User: A phenylalanine on one helix of my target, a Corynebacterium DUF3000 domain-containing protein, sits ringed by a nanobody's side chains.

Target: MEVSADLSVLLVTQEWAKSLEALPEELRARGFEPLSIFTLQVAEETSESSPLAQEYRFKSGQWPQGIPVWRLIVNGETTQPLATVASSVADCLPPAASWVGSAEIGFTEMGLGAPAVWRADSGL

Starting nanobody: QLQLVESGGGLVQAGGSLRLSCTASGSYFLMGWFRQGPGKEREFVAYIKTSDGYTYYADSVKGRFTISRDNAKNTLYLQMNSLKSEDTAVYYCAAIPDDDDLTTVWGKGTRVTVSS

Modelled complex:
Amino acid sequence: MEVSADLSVLLVTQEWAKSLEALPEELRARGFEPLSIFTLQVAEETSESSPLAQEYRFKSGQWPQGIPVWRLIVNGETTQPLATVASSVADCLPPAASWVGSAEIGFTEMGLGAPAVWRADSGL
Amino acid sequence: QLQLVESGGGLVQAGGSLRLSCTASGSYFLMGWFRQGPGKEREFVAYIKTSDGYTYYADSVKGRFTISRDNAKNTLYLQMNSLKSEDTAVYYCAAIPDDDDLTTVWGKGTRVTVSS
């Protein structure tokens, strides 16, 4: 089944970079075959009224301060039920990450011709 | 109006098991459990997201506790296995609504005592 996961993630930049580097192998270890990965920073921080800030506070007891919001799109193939795809991708992120998102059948791209940050056949 | 009602607390011996329940009304995007031991601050235990069942656990309970939800009954569970004396606390159900101002809703708590 060809799917895309589309997540918003609250995580400090250094941990985000490490997570992206490890992500293809972490996905394969969970039975998800990645084909392409897109990401961009969508904000330098989140507001207290956002679900990401609420999740962060729920587990840490503190409001996030100066922690960026990232968009992550992962396209690939899996036999997992569609309902578990987004959380399976999120399981590849460090425990400190807070996230919201969903998955759908088919692939999603960032738009405006933006290139993937990773592809399975990486002849970039 | 009844929002969150916990049950299932009690006295149990170390190594034993209990299951806590939390019955809710309304729609929430995130539900979870906290606990407050004697003389301690309230601490996070576990949460579940209602959209896809994603679960997250504090390190102190990981592998021993399982959070789950029955969507049809709007009921949150905490299965607690291999209980230790340090698990003695008042356990609180908590939730963040989908459709409200995102103010955390708290239950009144259920007491768990782990002996010996």
């Amino acid at each position: 089944m060809e799917v895309s996961a589309d997540l918003s993630v609250l995580l400090v930049t250094q941990e985000w970079a490490k997570s992206l580097e490890a992500l293809p192998e972490e996905l394969r270890a969970r039975g998800f075959e990645p084909l392409s990965i897109f990401t961009l920073q969508v904000a330098e921080e989140t507001s207290e009224s956002s679900p990401l800030a609420q999740e962060y506070r729920f587990k840490s007891g503190q409001w996030p301060q100066g922690i960026p919001v990232w968009r992550l799109i992962v396209n690939g193939e899996t036999t997992q039920p569609l309902a578990t795809v987004a959380s399976s991708v999120a399981d590849c992120l460090p425990p400190a990450a807070s996230w919201v998102g969903s998955a759908e059948i088919g692939f999603t791209e960032m738009g405006l011709g933006a290139p993937a940050v990773w592809r399975a056949d990486s002849g970039l | 109006q009844l929002q969150l009602v916990e049950s299932g607390g009690g006295l149990v011996q170390a190594g034993g098991s209990l299951r806590l329940s939390c019955t809710a009304s309304g729609s929430y995007f995130l539900m979870g459990w906290f606990r407050q031991g004697p003389g301690k601050e309230r601490e996070f235990v576990a949460y579940i997201k209602t959209s896809d069942g994603y679960t997250y656990y504090a390190d102190s309970v990981k592998g021993r506790f399982t959070i789950s939800r029955d969507n049809a009954k709007n009921t949150l569970y905490l299965q607690m296995n291999s209980l230790k004396s340090e698990d003695t606390a008042v356990y609180y159900c908590a939730a963040i609504p989908d459709d409200d101002d995102l103010t955390t809703v708290w239950g009144k708590g259920t007491r768990v005592t782990v002996s010996s």

Model: That is target Phe58, numbering each chain sequentially rather than by an antibody scheme. Every structure and binding outcome here is computed, not measured. Edited residues always belong to the binder, and the residues they contact to the target.

User: Phe29 rests on Pro51, and Gly32 grazes Phe58. Choose one label for Phe29 to Met with Gly32 to Met: beneficial, detrimental, or neutral.

Model: Detrimental, by prediction. No reliable pose emerges; position 32 may lack room for a side chain. The start remains the working design.

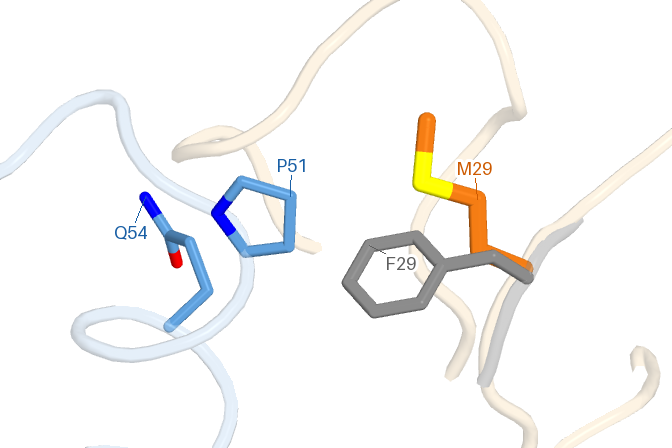
Phe29 (gray) to Met (orange), overlaid on the earlier pose beside target Pro51 and Gln54 (blue). In every panel, a dashed line is a polar contact in that particular model; the discussion ignores those that don't recur across predictions.

User: Asp52 skims Ala83, Ala86, Ser87 and Trp99; Tyr54 lies against the last two. Could Asp52 to Val with Tyr54 to Asn weaken the interaction?

Model: Unlikely; it is predicted to strengthen. Both new residues touch Trp99, and Asn54 hydrogen-bonds to Asp91 and the Ser87 backbone. Binder Tyr56 trades Lys59 contact for a hydrogen bond to Trp99. The pair probably suits this mixed aromatic and polar patch, and both enter the working design.

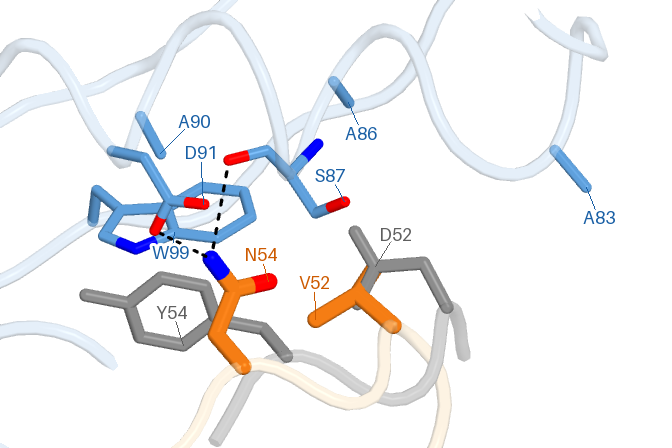
Tyr54 to Asn and Asp52 to Val, with target Ser87, Asp91 and Trp99.

User: Leu30 touches Glu55 and Phe58; Ala94 also meets Phe58. How would binding shift with Leu30 to Tyr and Ala94 to Tyr?

Model: It is expected to weaken sharply. The mutant finds no convincing pose, perhaps because the added rings crowd Phe58.

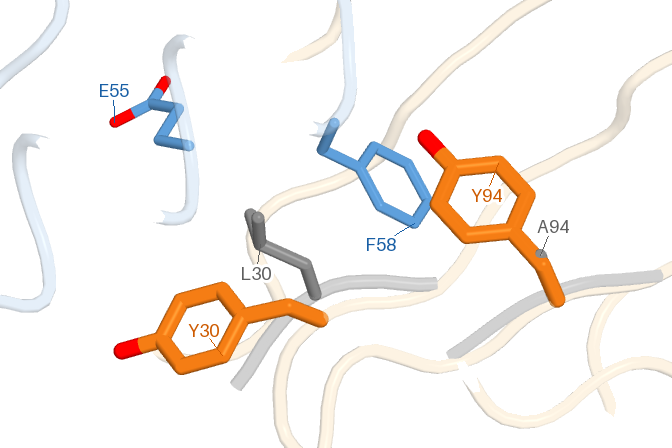
Leu30 to Tyr and Ala94 to Tyr, overlaid on the earlier pose beside target Glu55 and Phe58.

User: Back beside Pro51 and Phe58, does Phe29 to Leu with Gly32 to Ile strengthen or weaken the complex?

Model: It greatly weakens the modelled complex, leaving its arrangement uncertain. Bulk at 32 or the lost ring at 29 could be responsible.

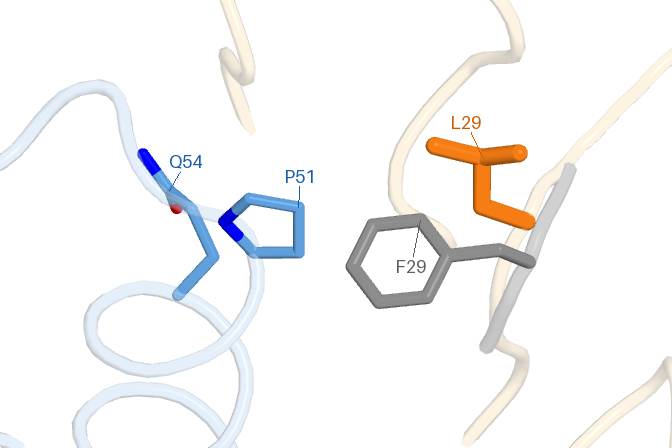
Phe29 to Leu, overlaid on the earlier pose beside target Pro51 and Gln54.

User: Lys49 salt-bridges Glu55 and hydrogen-bonds to the Trp99 backbone; Leu102 touches Gln54. Is Lys49 to Phe with Leu102 to Gln predicted to strengthen or weaken binding?

Model: Predicted to weaken it greatly, with no dependable pose. Phenylalanine can make neither of lysine's polar bonds, a plausible cause.

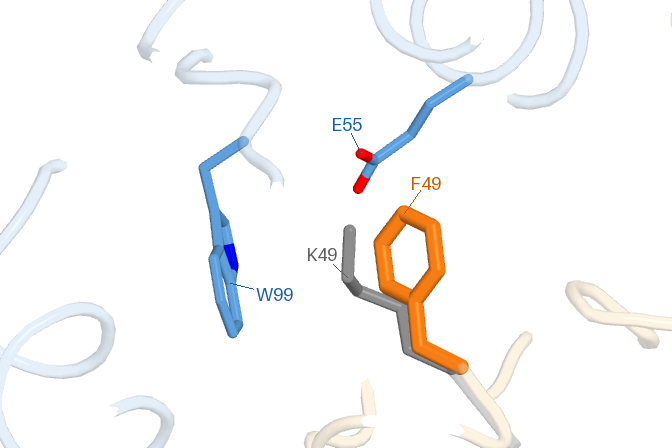
Lys49 to Phe, overlaid on the earlier pose beside target Glu55 and Trp99.

User: Tyr56, like Lys49, hydrogen-bonds to Trp99. Give me a call on Lys49 to Arg with Tyr56 to Ala: keep, cut, or indifferent?

Model: Cut; predicted binding is much worse, and the pose unresolved. Arginine preserves the charge, so its shape or the missing tyrosine may be at fault.

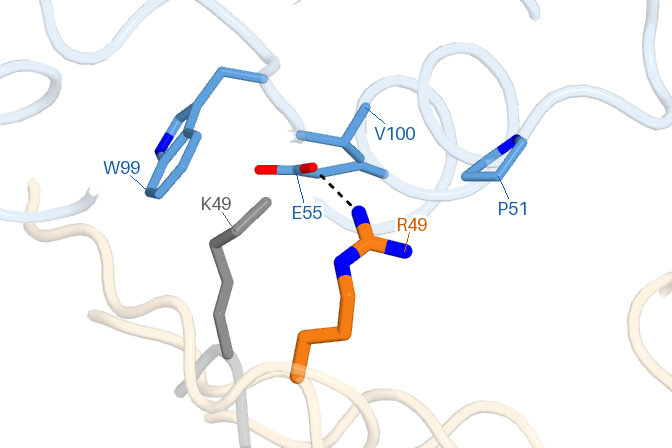
Lys49 to Arg, with target Glu55, Trp99 and Val100.

User: Ser51 has no lasting contact, while Leu102 touches Gln54. Is Ser51 to Ala with Leu102 to Tyr beneficial, detrimental, or neutral?

Model: Beneficial, as computed. Tyr102 reaches Ser49 as well as Gln54, while Ala51 makes no steady contact. The broader ring may help, but neither edit is tested alone. Both join the working design.

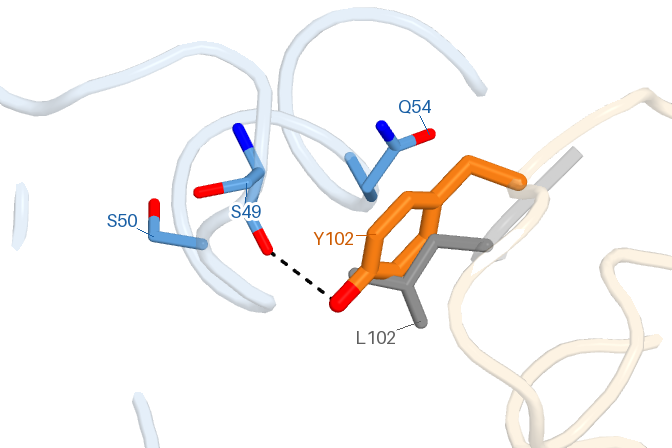
Leu102 to Tyr, with target Ser49, Ser50 and Gln54.

User: Tyr56 bonds to Trp99, and Ala94 meets Phe58. Could Tyr56 to Pro with Ala94 to Gln weaken the interaction?

Model: Yes, a large loss is predicted, without a trustworthy pose. Proline removes the hydrogen-bonding side chain, and glutamine may crowd Phe58.

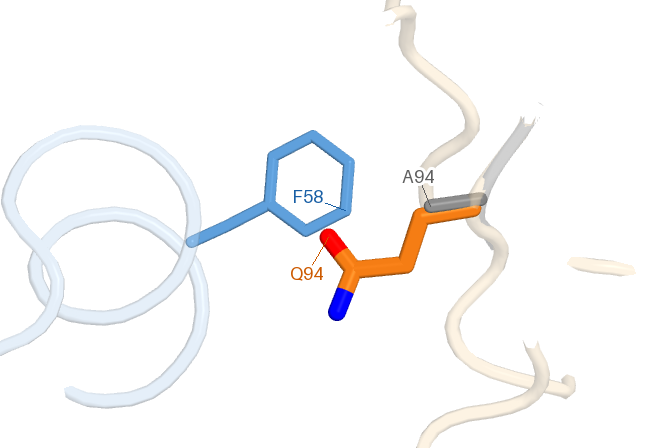
Ala94 to Gln, overlaid on the earlier pose beside target Phe58.

User: Lys49 holds Glu55 and Trp99; Tyr102 covers Ser49 and Gln54. How would binding shift with Lys49 to Leu and Tyr102 to Pro?

Model: Predicted binding falls steeply, and no pose is secure. Leucine cannot form the salt bridge, and proline may distort its loop.

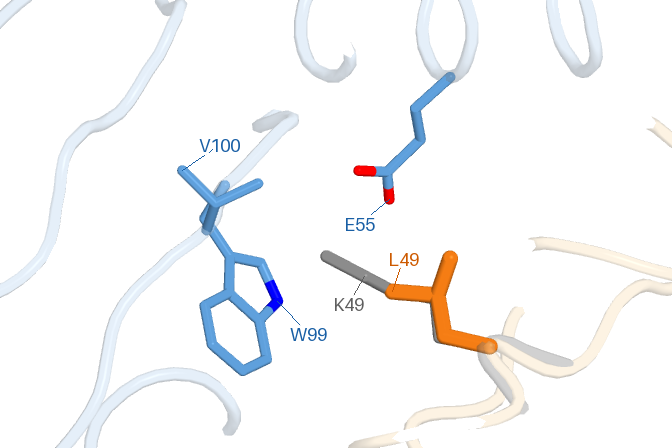
Lys49 to Leu, overlaid on the earlier pose beside target Glu55 and Trp99.

User: Thr50 lacks a steady contact; Tyr102 still covers Ser49 and Gln54. Does Thr50 to Trp with Tyr102 to Leu strengthen or weaken the complex?

Model: It greatly strengthens the modelled complex, and both edits enter the working design. Leu102 touches Pro51 and Gln54, while binder Phe29 gains Glu55 and binder Tyr56 gains Pro95. Trp50 has no lasting contact, so contacts do not fully explain the gain; it may shape the neighbouring loop.

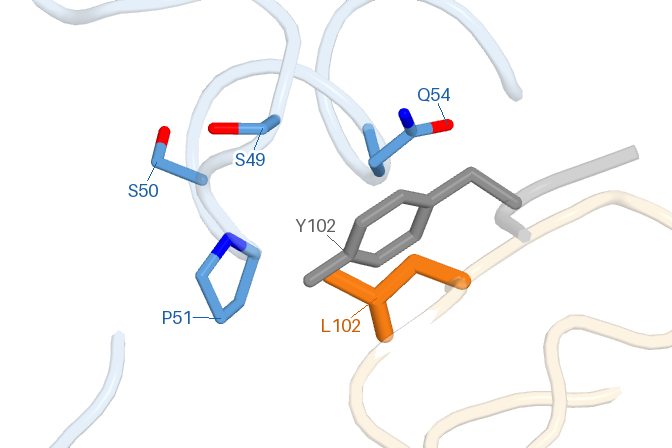
Tyr102 to Leu, with target Ser49, Pro51 and Gln54.

User: Asn54 hydrogen-bonds to Ser87 and Asp91; Leu102 touches Pro51 and Gln54. Is Asn54 to Tyr with Leu102 to Asp predicted to strengthen or weaken binding?

Model: Predicted to weaken it greatly. Tyr54 lies against Ser87 and Trp99 without those bonds, and binder Tyr56 loses its bond to Trp99. Asp102 reaches Arg57 and Trp63 but sits near Glu48, which probably repels it.

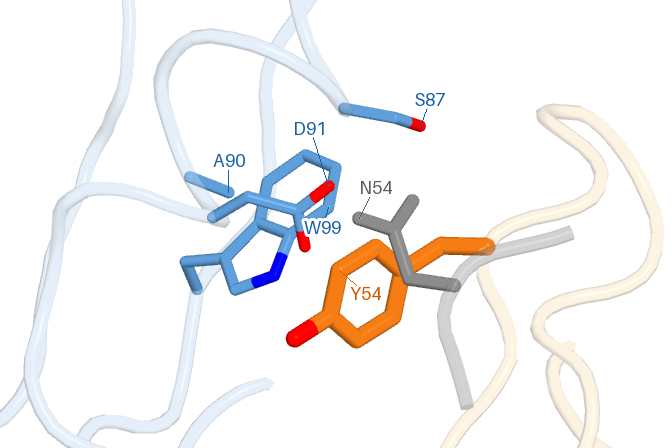
Asn54 to Tyr, with target Ser87, Asp91 and Trp99.

User: Tyr47 touches Phe58 and hydrogen-bonds to Glu55 and Lys59; Asn54 holds Ser87 and Asp91. Tyr47 to Leu with Asn54 to Val: keep, cut, or indifferent?

Model: Cut; computed binding is far worse, with no credible pose. Neither new side chain can hydrogen-bond, which likely matters.

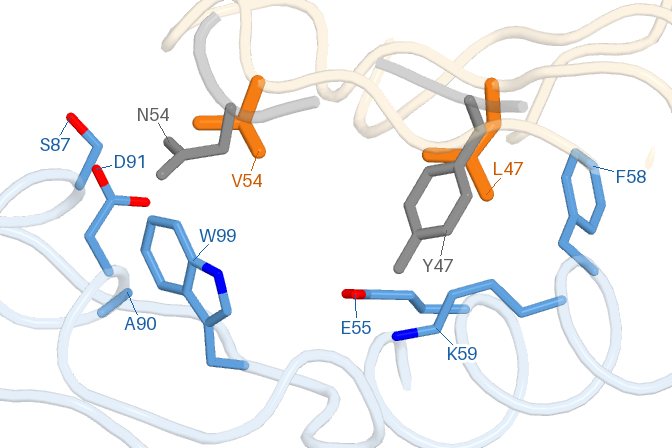
Tyr47 to Leu and Asn54 to Val, with target Glu55, Lys59, Ser87 and Asp91.

User: Asn54 has those same partners, and Pro97 no steady one. Label Asn54 to Tyr with Pro97 to Ser: beneficial, detrimental, or neutral.

Model: Strongly detrimental, by prediction. Tyr54 touches Ser87, Ala90 and Trp99, and Ser97 gains nothing. The hydrogen bonds from binder positions 54 and 56 vanish again, a likely cost.

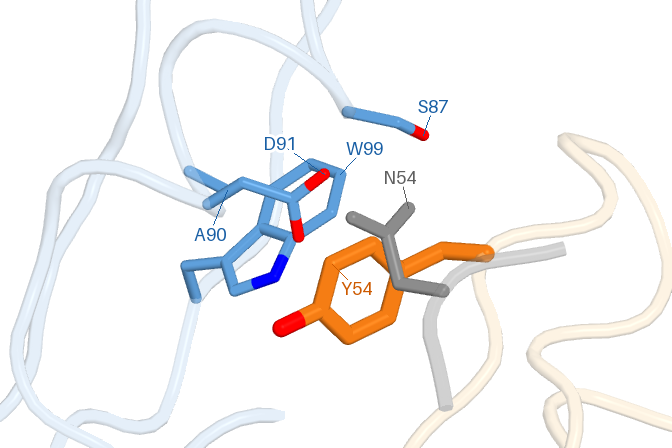
Asn54 to Tyr, with target Ser87, Ala90 and Trp99.

User: Asn54 bonds to Ser87 and Asp91; Tyr56 meets Pro95 and Trp99. Could Asn54 to Thr with Tyr56 to Gly weaken the interaction?

Model: Yes, predicted binding drops sharply, leaving no clear pose. Threonine may not reach asparagine's partners, and glycine removes the ring.

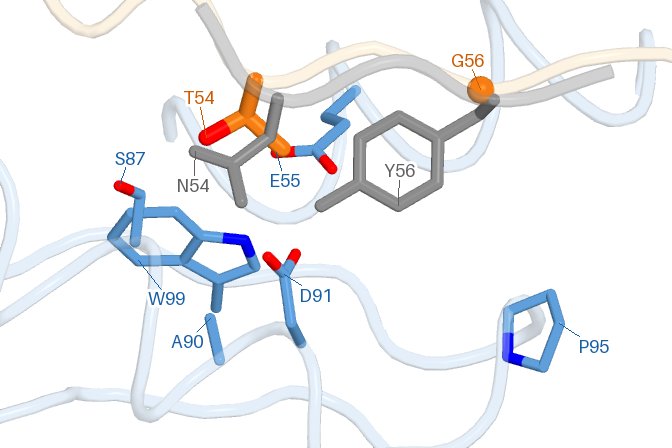
Asn54 to Thr and Tyr56 to Gly, with target Asp91, Pro95 and Trp99.

User: Met31 brushes Phe58; Ile96 presses against Gln54 and Phe58. How would binding shift with Met31 to Tyr and Ile96 to Leu?

Model: It is expected to weaken greatly. Both positions keep their partners, so their own contacts offer no explanation. Binder Phe29 loses Glu55 and Val100, and binder Tyr56 loses Pro95, suggesting a shifted fit.

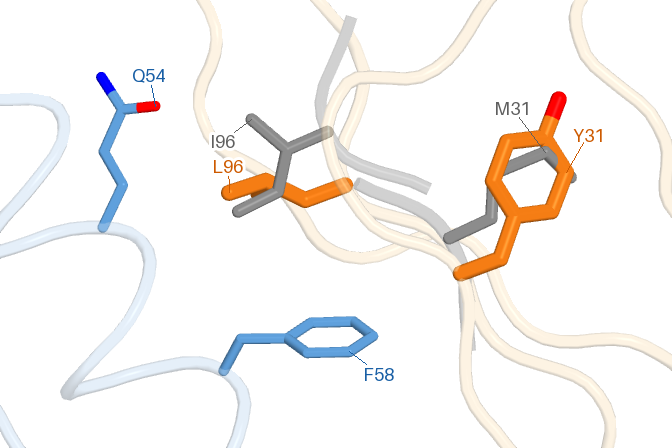
Ile96 to Leu and Met31 to Tyr, with target Gln54 and Phe58.

User: Tyr47 bonds to Glu55 and Lys59 and shares Phe58 with Ala94. Does Tyr47 to Trp with Ala94 to Ile strengthen or weaken the complex?

Model: It severely weakens the modelled complex, whose pose is uncertain. Both larger residues may crowd Phe58.

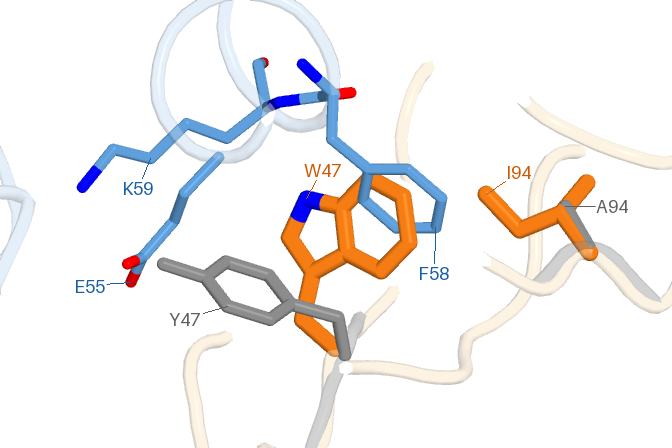
Tyr47 to Trp and Ala94 to Ile, overlaid on the earlier pose beside target Glu55, Phe58 and Lys59.

User: With Asn54 bonded to Asp91 and Ala94 against Phe58, is Asn54 to Asp with Ala94 to Ser predicted to strengthen or weaken binding?

Model: Predicted to weaken it greatly, with no reliable pose. Sizes hardly change, but aspartate may repel Asp91, and serine may be too polar for Phe58.

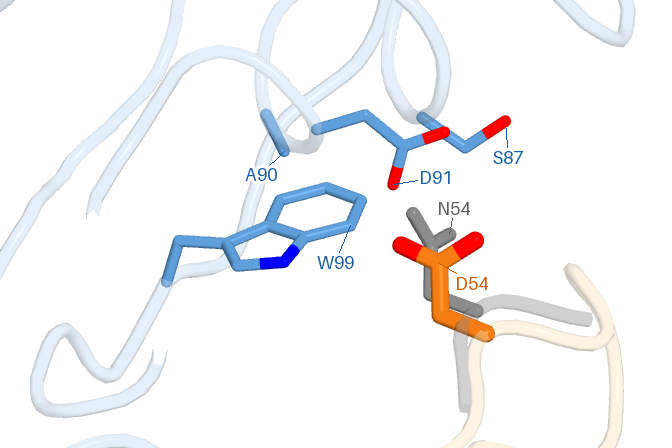
Asn54 to Asp, with target Ser87 and Asp91.

User: Phe29 touches Pro51, Glu55 and Val100; Asn54 holds Ser87 and Asp91. Phe29 to Trp with Asn54 to Tyr: keep, cut, or indifferent?

Model: Cut; predicted binding is much worse. Trp29 retains only Pro51, and Tyr54 packs without hydrogen bonds. Binder Val52's contact and Tyr56's bond with Trp99 also disappear, suggesting a poorer fit.

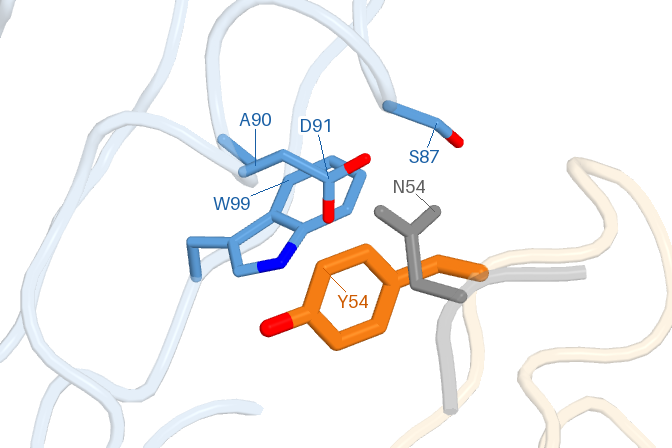
Asn54 to Tyr, with target Ser87, Asp91 and Trp99.

User: Gly32 grazes Phe58, and Ala94 rests against it. Is Gly32 to Leu with Ala94 to Thr beneficial, detrimental, or neutral?

Model: Highly detrimental, as computed. No convincing pose remains, probably because the added bulk fills the ring's space.

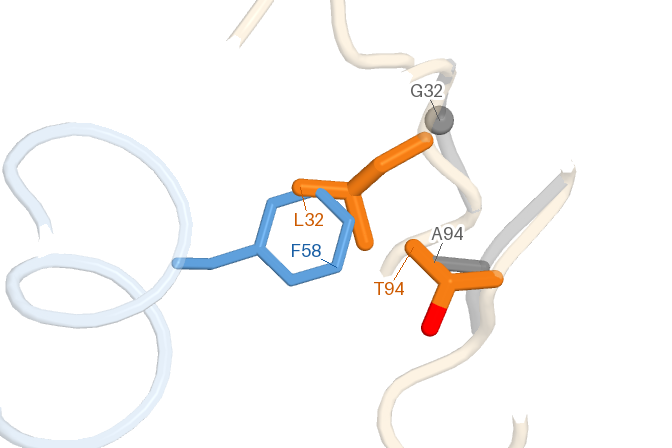
Ala94 to Thr and Gly32 to Leu, overlaid on the earlier pose beside target Phe58.

User: Which design comes out best?

Model: The one carrying Thr50 to Trp, Ser51 to Ala, Asp52 to Val and Tyr54 to Asn. Its predicted binding far exceeds the start's, with a confidently modelled interface.

Final nanobody: QLQLVESGGGLVQAGGSLRLSCTASGSYFLMGWFRQGPGKEREFVAYIKWAVGNTYYADSVKGRFTISRDNAKNTLYLQMNSLKSEDTAVYYCAAIPDDDDLTTVWGKGTRVTVSS

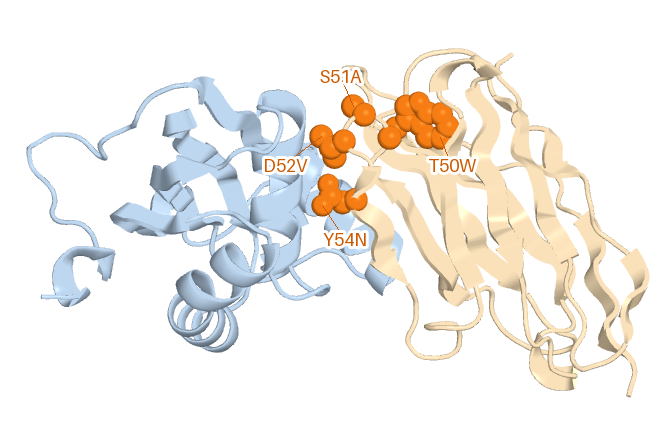
The final complex, target pale blue and binder pale orange, with side chains changed from the start as orange spheres.

User: What does this target want from a binder?

Model: Edits come in pairs, so individual roles are inferred. Around target Phe58, the predictions favor a hydrophobic cradle of binder Leu30, Phe34, Tyr47 and Ile96, with small Gly32 and Ala94 leaving room. They favor binder Tyr47 hydrogen-bonding to Glu55 and Lys59, and binder Lys49 pairing with Glu55.

Near target Trp99, they favor nonpolar Val52, aromatic Tyr56, and a neutral Asn54 bonding to Ser87 and Asp91. Binder Phe29 and Leu102 cover target Pro51. The predictions disfavor bulk around Phe58, removing those polar bonds, and negative charge near target Asp91 or Glu48.